Engineer: The target is the mobilization protein from Micrococcaceae, possibly just one domain of it: MGEAKTVRRLGKSRRDNEKGGRTEYIKVWCSPEEKAAVVVKAEQQGVTAPRLLFESAMAQPGETAFDRRNLAQELLGIRTLLGAVSNNMNQIARHANATGEFPDDAAAAVAVARRLMARIDEAVVQVMRP

The starting minibinder is: DYAEEILIALAMSGLSSSNKQSILNLLTAAELYADDEEEFKKLFEKVDLEKAFKMSPEEQMEYVKSLKNQ

Computed backbone of the complex, before any changes:
Amino acid sequence: MGEAKTVRRLGKSRRDNEKGGRTEYIKVWCSPEEKAAVVVKAEQQGVTAPRLLFESAMAQPGETAFDRRNLAQELLGIRTLLGAVSNNMNQIARHANATGEFPDDAAAAVAVARRLMARIDEAVVQVMRP
Amino acid sequence: DYAEEILIALAMSGLSSSNKQSILNLLTAAELYADDEEEFKKLFEKVDLEKAFKMSPEEQMEYVKSLKNQ
Repeated sequence: MGEAKTVRRLGKSRRDNEKGGRTEYIKVWCSPEEKAAVVVKAEQQGVTAPRLLFESAMAQPGETAFDRRNLAQELLGIRTLLGAVSNNMNQIARHANATGEFPDDAAAAVAVARRLMARIDEAVVQVMRP
Repeated sequence: DYAEEILIALAMSGLSSSNKQSILNLLTAAELYADDEEEFKKLFEKVDLEKAFKMSPEEQMEYVKSLKNQ
């Protein structure tokens, strides 16, 4: 496609800061009617039209790269809590060994908790995949 | 797998850290006592969370173990 008759930039580039911010754009060609519809919908939701389009495109199968990083961070938080669960189980196992009350189940549970931590690690990798 | 789905849902939840830890303890116990993925799902689905949130970690393990025997 050479020089397109309807080629124009959709919206303006925004800089959040000089580094680490949004630095790329995608051009979207649309009819005047499509543009008007998107602009009206964005106004109703209190966001910019580019923001509406980006979030809508990323919401269905997936998440933005930002949303994937956020979910990964939350999963790492769950991993930390699971570490606390494992520590509690280990303390129960040590007490049970000293008294003979619950010798095997709590110790076995530590191994299970560590396997769940590994499942979280795998989930983080999958979430972060482009 | 079912455990991964629960972990993701928990990560996205607004539950307190204490309630999240309780669910993780229950999930750990269900994985321990279940013989396969299908039993794990059934066992964890039997858990009454409102009741379980009032239990200590040790009581939560015994609770899940008791559900397997029902």

Analyst: All structures and binding outcomes here are computed predictions, not measurements.

Engineer: The first step is A29L, in the binder's second helix. How does it fare?

Analyst: It ranks better and becomes the reference. Ala29 has no lasting contact with the target, whereas leucine reaches the target's Met89. The binder's Met61 gives up that same methionine, and its Glu62 leaves the target's Phe102. The longer hydrocarbon side chain probably covers a greasy spot well enough to outweigh those losses.

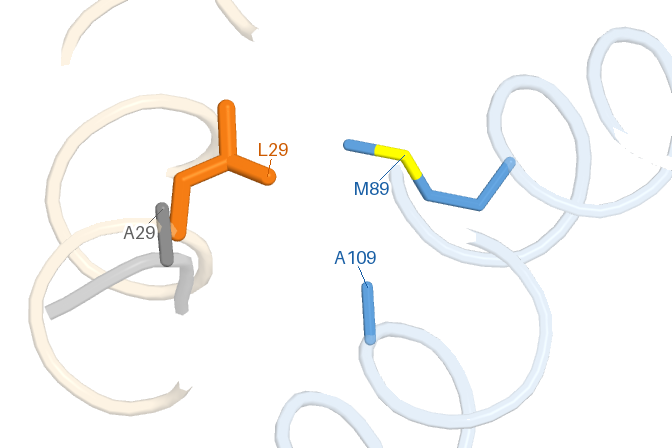
A29L beside the target's Met89 and Ala109, with the old side chain gray, the new one orange and target residues blue. Throughout, dashed lines are the polar contacts of just the one model drawn; some don't hold up in repeat predictions, and the text doesn't count them.

Engineer: What about D1K+L7N+S17D+E58R?

Analyst: That ranks far worse, and the model cannot place the binder reliably. In the reference, the binder's Asp1 forms a salt bridge with the target's Arg119, Leu7 rests against Ile120, Ser17 grazes Leu81 and Glu58 lies on Ile92. Reversing the charge facing an arginine and making a hydrophobic contact polar are both plausible costs, but the edits cannot be separated.

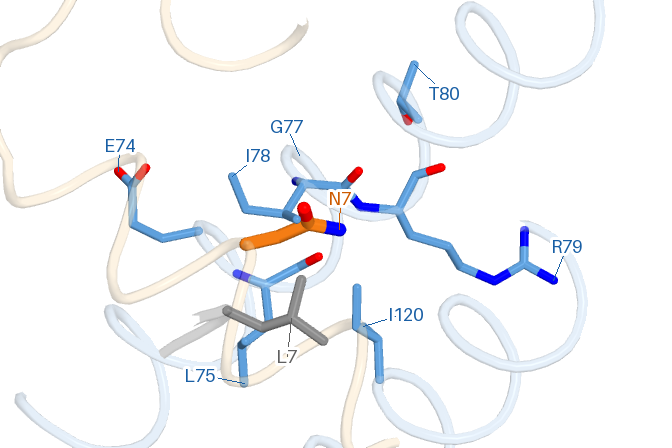
L7N, laid onto the reference pose, near target residues including Leu75, Ile78 and Ile120.

Engineer: Next is Q21F+N25Q, both in helix 2.

Analyst: The pair ranks higher and is carried forward. Gln21 only skims the target, while phenylalanine settles against its Ala84 and Val85. Gln25 keeps the asparagine's contact with the target's Val85, extends to Met89 and hydrogen-bonds to Asn88. Glutamine's extra carbon may help it reach these mixed polar and nonpolar neighbours, though either edit could supply the gain.

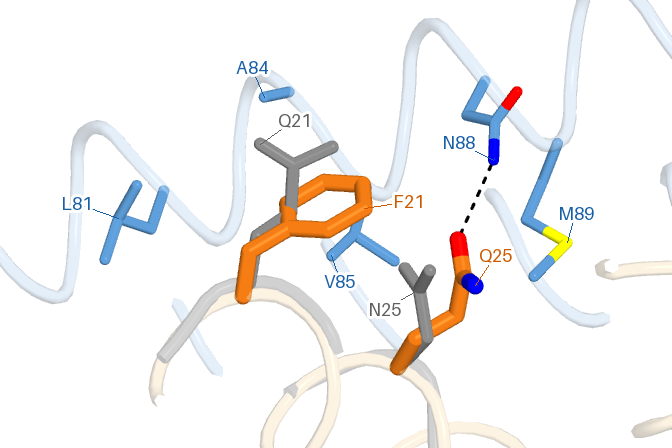
Q21F+N25Q with the target's Leu81, Ala84, Val85, Asn88 and Met89.

Engineer: And A11M, in helix 1?

Analyst: By the model, it is far less likely to bind. The binder's Ala11 sits against the target's Glu74 and Leu75, and methionine keeps both while adding Leu71. The added contact does not explain the drop. My inference is that the helices approach too closely here to fit a long side chain comfortably.

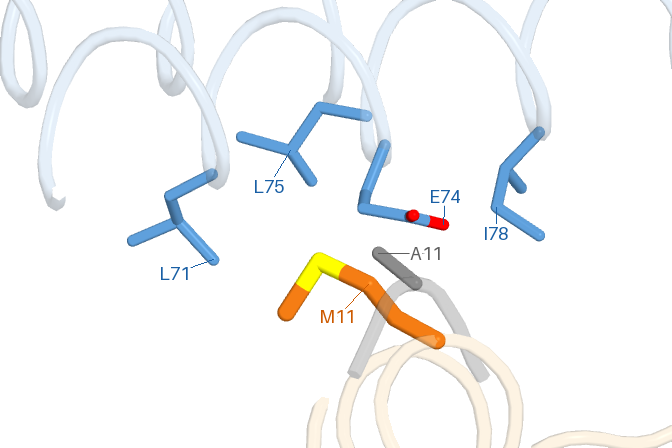
A11M among the target's Leu71, Glu74, Leu75 and Ile78.

Engineer: How does F21N+L24V+E31Q+P57T do?

Analyst: It ranks lower. The binder's Leu24 nestles among the target's Ile78, Leu81 and Leu82, and the shorter valine loses Ile78. Asn21 trades the target's Ala84 and Val85 for Leu81. Gln31 stays on Val112 but lacks the charge for Glu31's salt bridge to Arg119. Thr57, in helix 5, adds the target's Met89 to the proline's Ile92 contact. Elsewhere, the binder's Lys20 and Thr28 slip off Leu81 and Ala109, respectively. Thinner packing and the lost ion pair may both contribute.

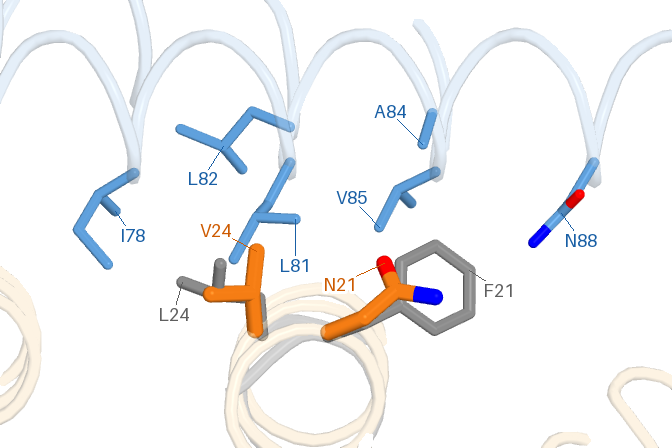
L24V and F21N near target residues including Ile78, Leu81, Leu82 and Val85.

Engineer: What does I8K do alone?

Analyst: It is predicted to be harmless, with no real gain, so the reference stays. Ile8, in helix 1, just brushes the target's Leu75, and lysine brushes Leu71 and Leu75. The binder's Met12 picks up the target's Glu74. A position this peripheral can probably keep a charge in water.

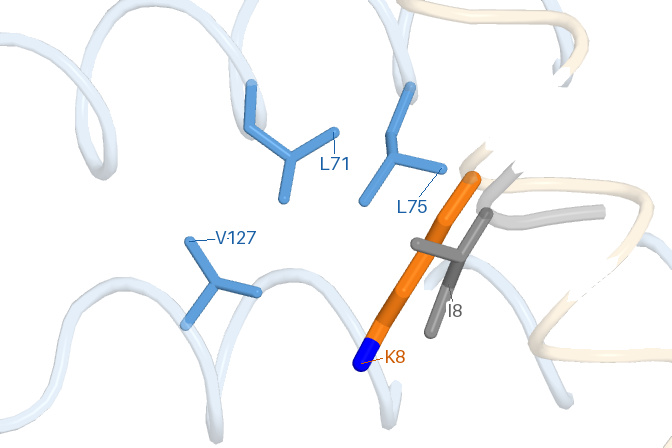
I8K near the target's Leu71, Leu75 and Val127.

Engineer: Now take I8K+F21Q+L26A+D36S.

Analyst: This ranks better and becomes the reference. Lys8 remains at the fringe, and the restored Gln21 only skims the target where phenylalanine lay against Ala84 and Val85. Neither position 26 in helix 2 nor position 36 in a loop holds a contact, before or after. The binder's Glu4 gains the target's Ala123 and Pro57 gains Asn88, while Gln25 loses its hydrogen bond. These shifts don't clearly explain the improvement, but it evidently needs neither Phe21 nor that bond.

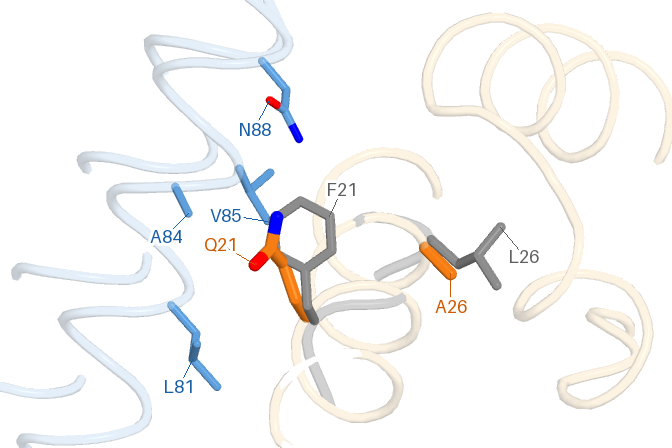
F21Q and L26A, with the target's Leu81, Ala84, Val85 and Asn88.

Engineer: What happens with L24W+L29Y?

Analyst: It ranks far lower, with no dependable bound arrangement. The binder's Leu24 is already fitted against the target's Ile78, Leu81 and Leu82, while Leu29 by now only grazes Ala109. Tryptophan may be too bulky for the hydrophobic patch, although the tyrosine could also be responsible.

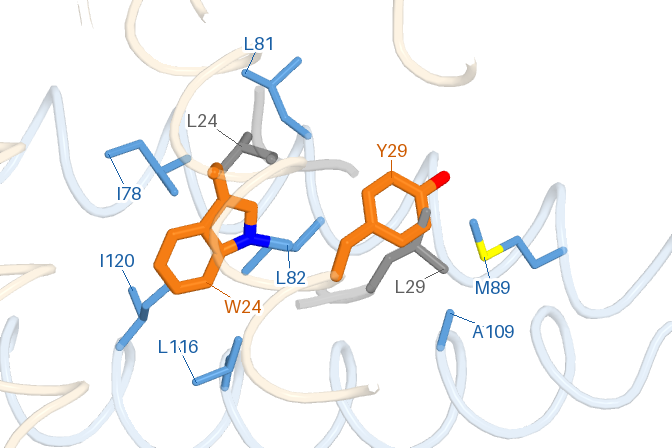
L24W+L29Y with target residues including Ile78, Leu81, Leu82, Met89 and Ala109.

Engineer: And L24F+T28S+E31K+K65R?

Analyst: The model finds it much less likely to bind and settles on no clear complex. Phenylalanine puts a rigid ring in Leu24's place. Serine removes a methyl from Thr28, which lies against the target's Ala109, Val112 and Ala113. Lys31 brings a positive charge to where glutamate paired with the target's Arg119. Arg65 at least keeps the charge that Lys65 offers to Asp105. Crowding and repulsion are reasonable suspects, but neither is isolated.

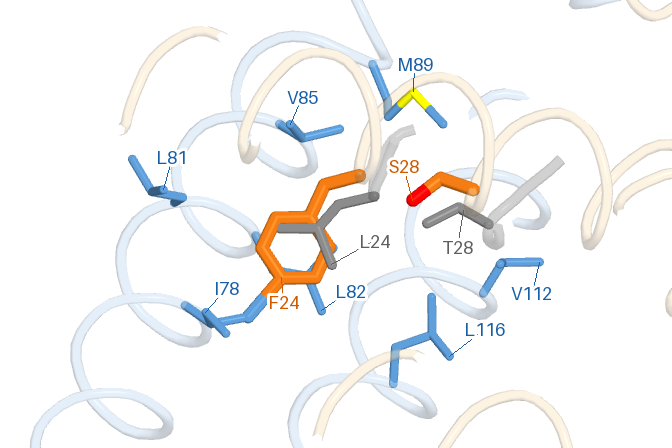
T28S and L24F near target residues including Ile78, Leu82, Val85 and Val112.

Engineer: The next step is T28F+E58Q.

Analyst: That ranks worse. Phe28 keeps the threonine's partners and spreads onto the target's Leu82, Val85, Ser86, Met89 and Leu116, while Gln58 stays on Ile92. The binder's Ala3 gains Arg119, and its Lys20 forms a salt bridge with Glu74. However, its Leu32 loses the target's Asp105 and Ala109, and its Tyr33 loses a hydrogen bond to Asp105. The ring may wedge the end of helix 2 away, so that a larger local footprint costs contacts further along.

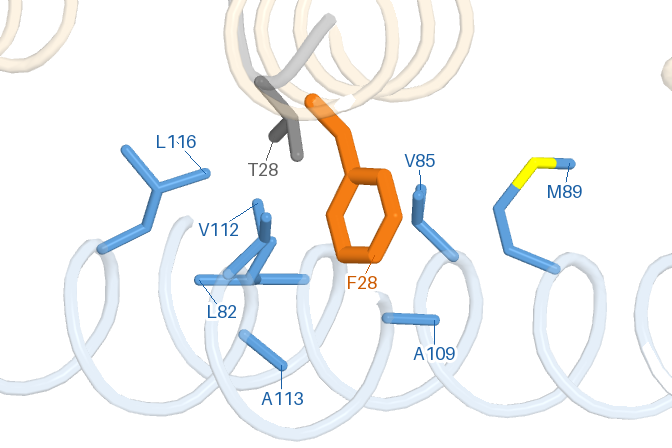
T28F among target residues including Leu82, Val85, Met89, Val112 and Leu116.

Engineer: What about S22L+Q25L?

Analyst: It is predicted to be very harmful. Position 22 makes no lasting contact with either side chain. Leu25 keeps the target's Val85 but loses the glutamine's reach to Met89. Other contacts shuffle: the binder's Gln21 gains Leu81, Leu27 gains Leu116, and Pro57 moves from Asn88 to Ile92, which Glu58 leaves. Glutamine's length and polar tip may suit this spot better, but the contacts hardly account for so large a fall.

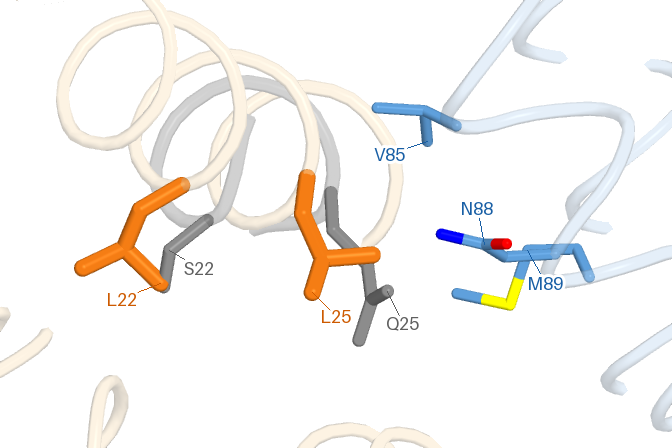
Q25L and S22L, with the target's Val85, Asn88 and Met89.

Engineer: How about A11W+T28Y?

Analyst: It ranks far worse, and its position on the target is uncertain. Both edits replace small, closely packed binder residues with aromatics: Ala11 against the target's Glu74 and Leu75, and Thr28 against Ala109, Val112 and Ala113. Crowding at either site would fit the earlier steps.

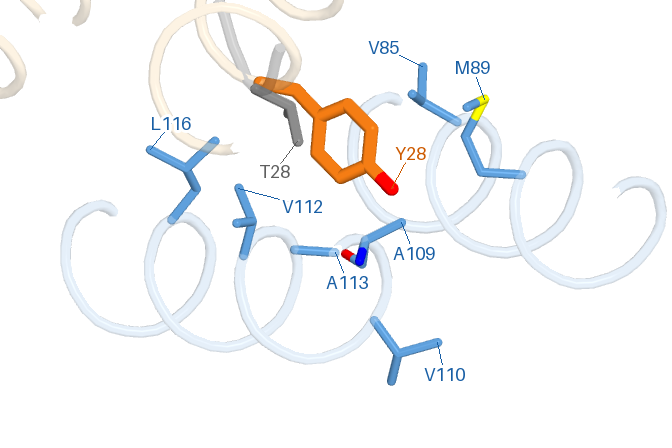
T28Y near target residues including Val85, Met89, Ala109, Val112 and Ala113.

Engineer: And A11K by itself?

Analyst: By the model, binding becomes far less likely, and no convincing complex emerges. Lysine might seem a good partner for the target's Glu74, but it must fit where alanine meets that residue and Leu75. Since uncharged methionine also ranks far lower, size is the simplest shared explanation.

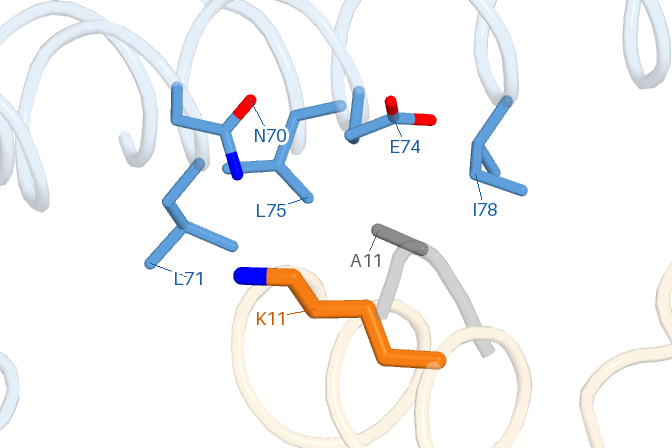
A11K, laid onto the reference pose, beside the target's Asn70, Leu71, Glu74, Leu75 and Ile78.

Engineer: What does I6V change?

Analyst: The ranking is about the same, and the edit is not kept. Neither residue at this helix 1 position holds a target contact, so trimming one carbon probably matters little to the interface.

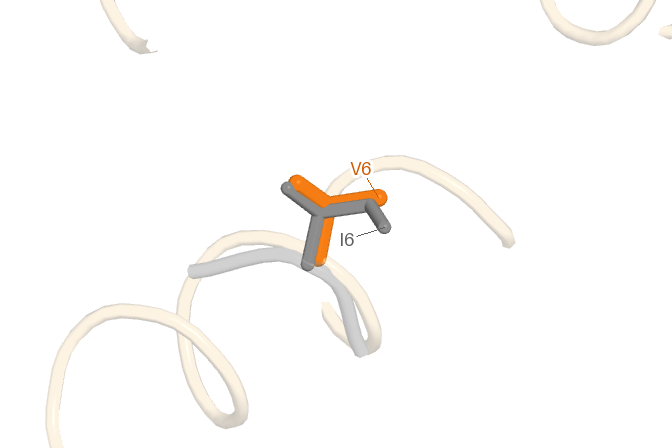
I6V, with no target residue close enough to be drawn.

Engineer: Next comes L24I+M61I.

Analyst: It ranks roughly level, leaving the reference in place. Ile24 preserves the contacts with the target's Ile78, Leu81 and Leu82, as befits an aliphatic residue of leucine's size. In helix 5, Ile61 keeps the methionine's partners Met89 and Ile92 but loses Asp105 and Ala106. The binder's Leu7 and Ala11 gain Ile78, while Glu4 loses Ala123. The main hydrophobic packing survives, which may explain the tolerance.

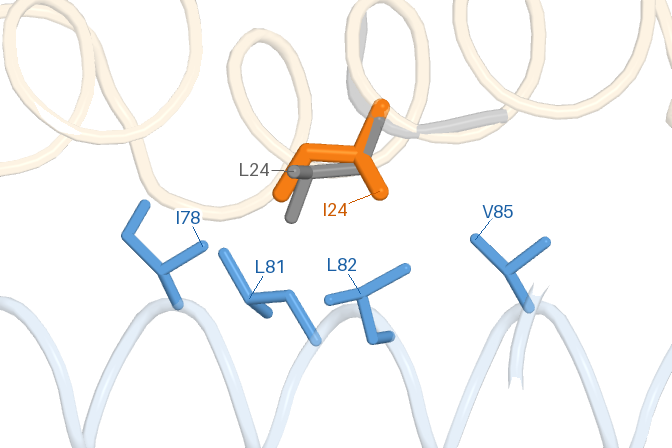
L24I with the target's Ile78, Leu81, Leu82 and Val85.

Engineer: And A11V+L24F?

Analyst: That ranks much lower, without a trustworthy placement. Valine adds branching where the binder's Ala11 meets the target's Glu74 and Leu75, and phenylalanine enlarges the residue facing Ile78, Leu81 and Leu82. Both sites look short of space, though this pair cannot show whether valine alone would be tolerated.

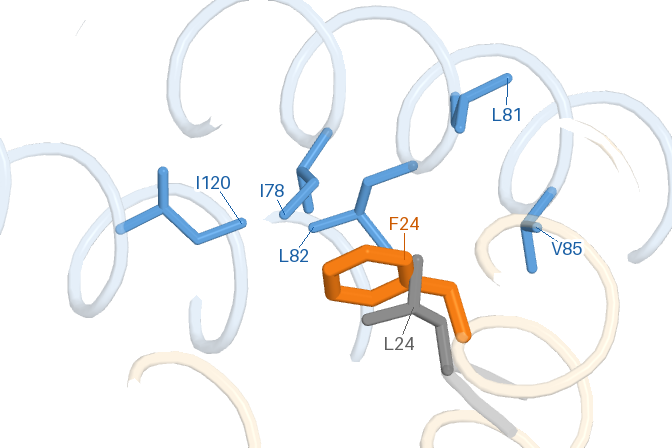
L24F near the target's Ile78, Leu81, Leu82, Val85 and Ile120.

Engineer: How does E31Q+L32I fare?

Analyst: It is predicted to be harmful. Ile32 keeps all the leucine's partners, the target's Asp105, Ala108, Ala109 and Val112. Gln31 still lies against Val112 but loses the salt bridge to Arg119, and the binder's Glu4 leaves Ala123. The missing charge is the likelier cause, since every variant that replaces Glu31 ranks lower, although none changes it alone.

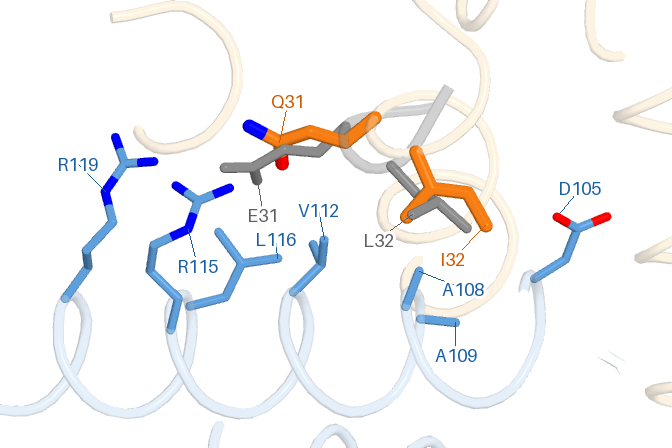
L32I and E31Q with target residues including Asp105, Val112 and Arg119.

Engineer: What about E4Y+S17W+L32K+E58F?

Analyst: It ranks about the same and is not carried forward. On the target, Tyr4 adds Arg119 to its Ala123 contact, Trp17 covers Thr80 and Leu81 where serine only grazed Leu81, and Phe58 adds Phe102 to Ile92. Lys32 loses Val112 but forms a salt bridge with Asp105. Elsewhere, the binder's Lys8 gains Leu71, Thr28 gains Val85 and Gln25 regains its hydrogen bond to Asn88, while Met61 loses Met89. These outer positions seem to have room for rings, yet the added contacts bring no net benefit.

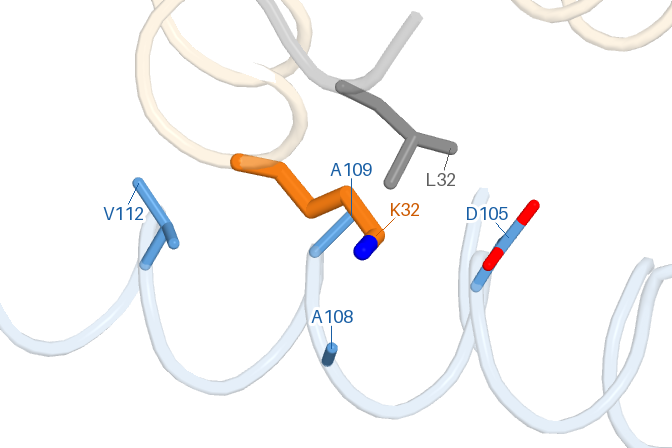
L32K beside the target's Asp105, Ala108, Ala109 and Val112.

Engineer: Which design is best overall?

Analyst: The reference from step seven, which ranks far better than the start and has a confidently predicted interface. It carries I8K+N25Q+L26A+A29L+D36S, with position 21 back to glutamine: DYAEEILKALAMSGLSSSNKQSILQALTLAELYADSEEEFKKLFEKVDLEKAFKMSPEEQMEYVKSLKNQ

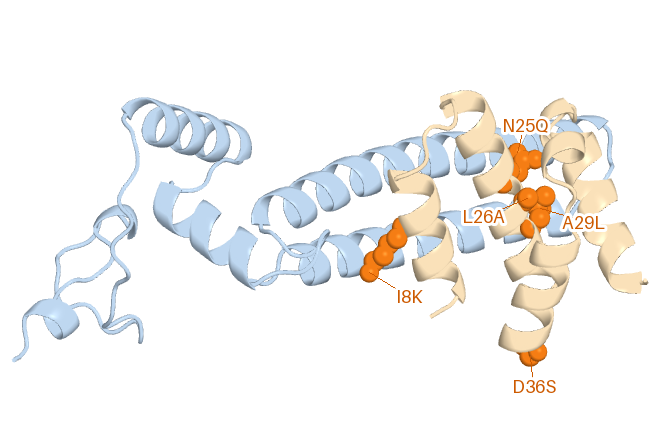
The final complex, with the target pale blue, the binder pale orange and side chains that differ from the start as orange spheres.

Engineer: So what does this target want from a binder?

Analyst: The predictions favor closely fitted side chains along its largely hydrophobic helical face. In the binder's first helix, that means a tiny Ala11 against the target's Glu74 and Leu75, with Leu7, Leu10 and Met12 covering Ile120, Ile78 and Leu71. The second helix does best with leucine or isoleucine at 24 for Ile78, Leu81 and Leu82, glutamine at 25 for Val85 and Met89, a compact Thr28, and leucine over alanine at 29. Its Leu32 and the fifth helix's Met61 extend the packing.

Around that core, the favored designs pair the binder's Asp1 and Glu31 with the target's Arg119, and its Tyr33 and Lys65 with Asp105. Positions 6 and 8 look forgiving. The clearest thing to avoid is a long side chain at 11. On the evidence of combined edits, the predictions also disfavor aromatics at 24 or 28, leucines at 22 and 25 together, and losing the negative charge at 31.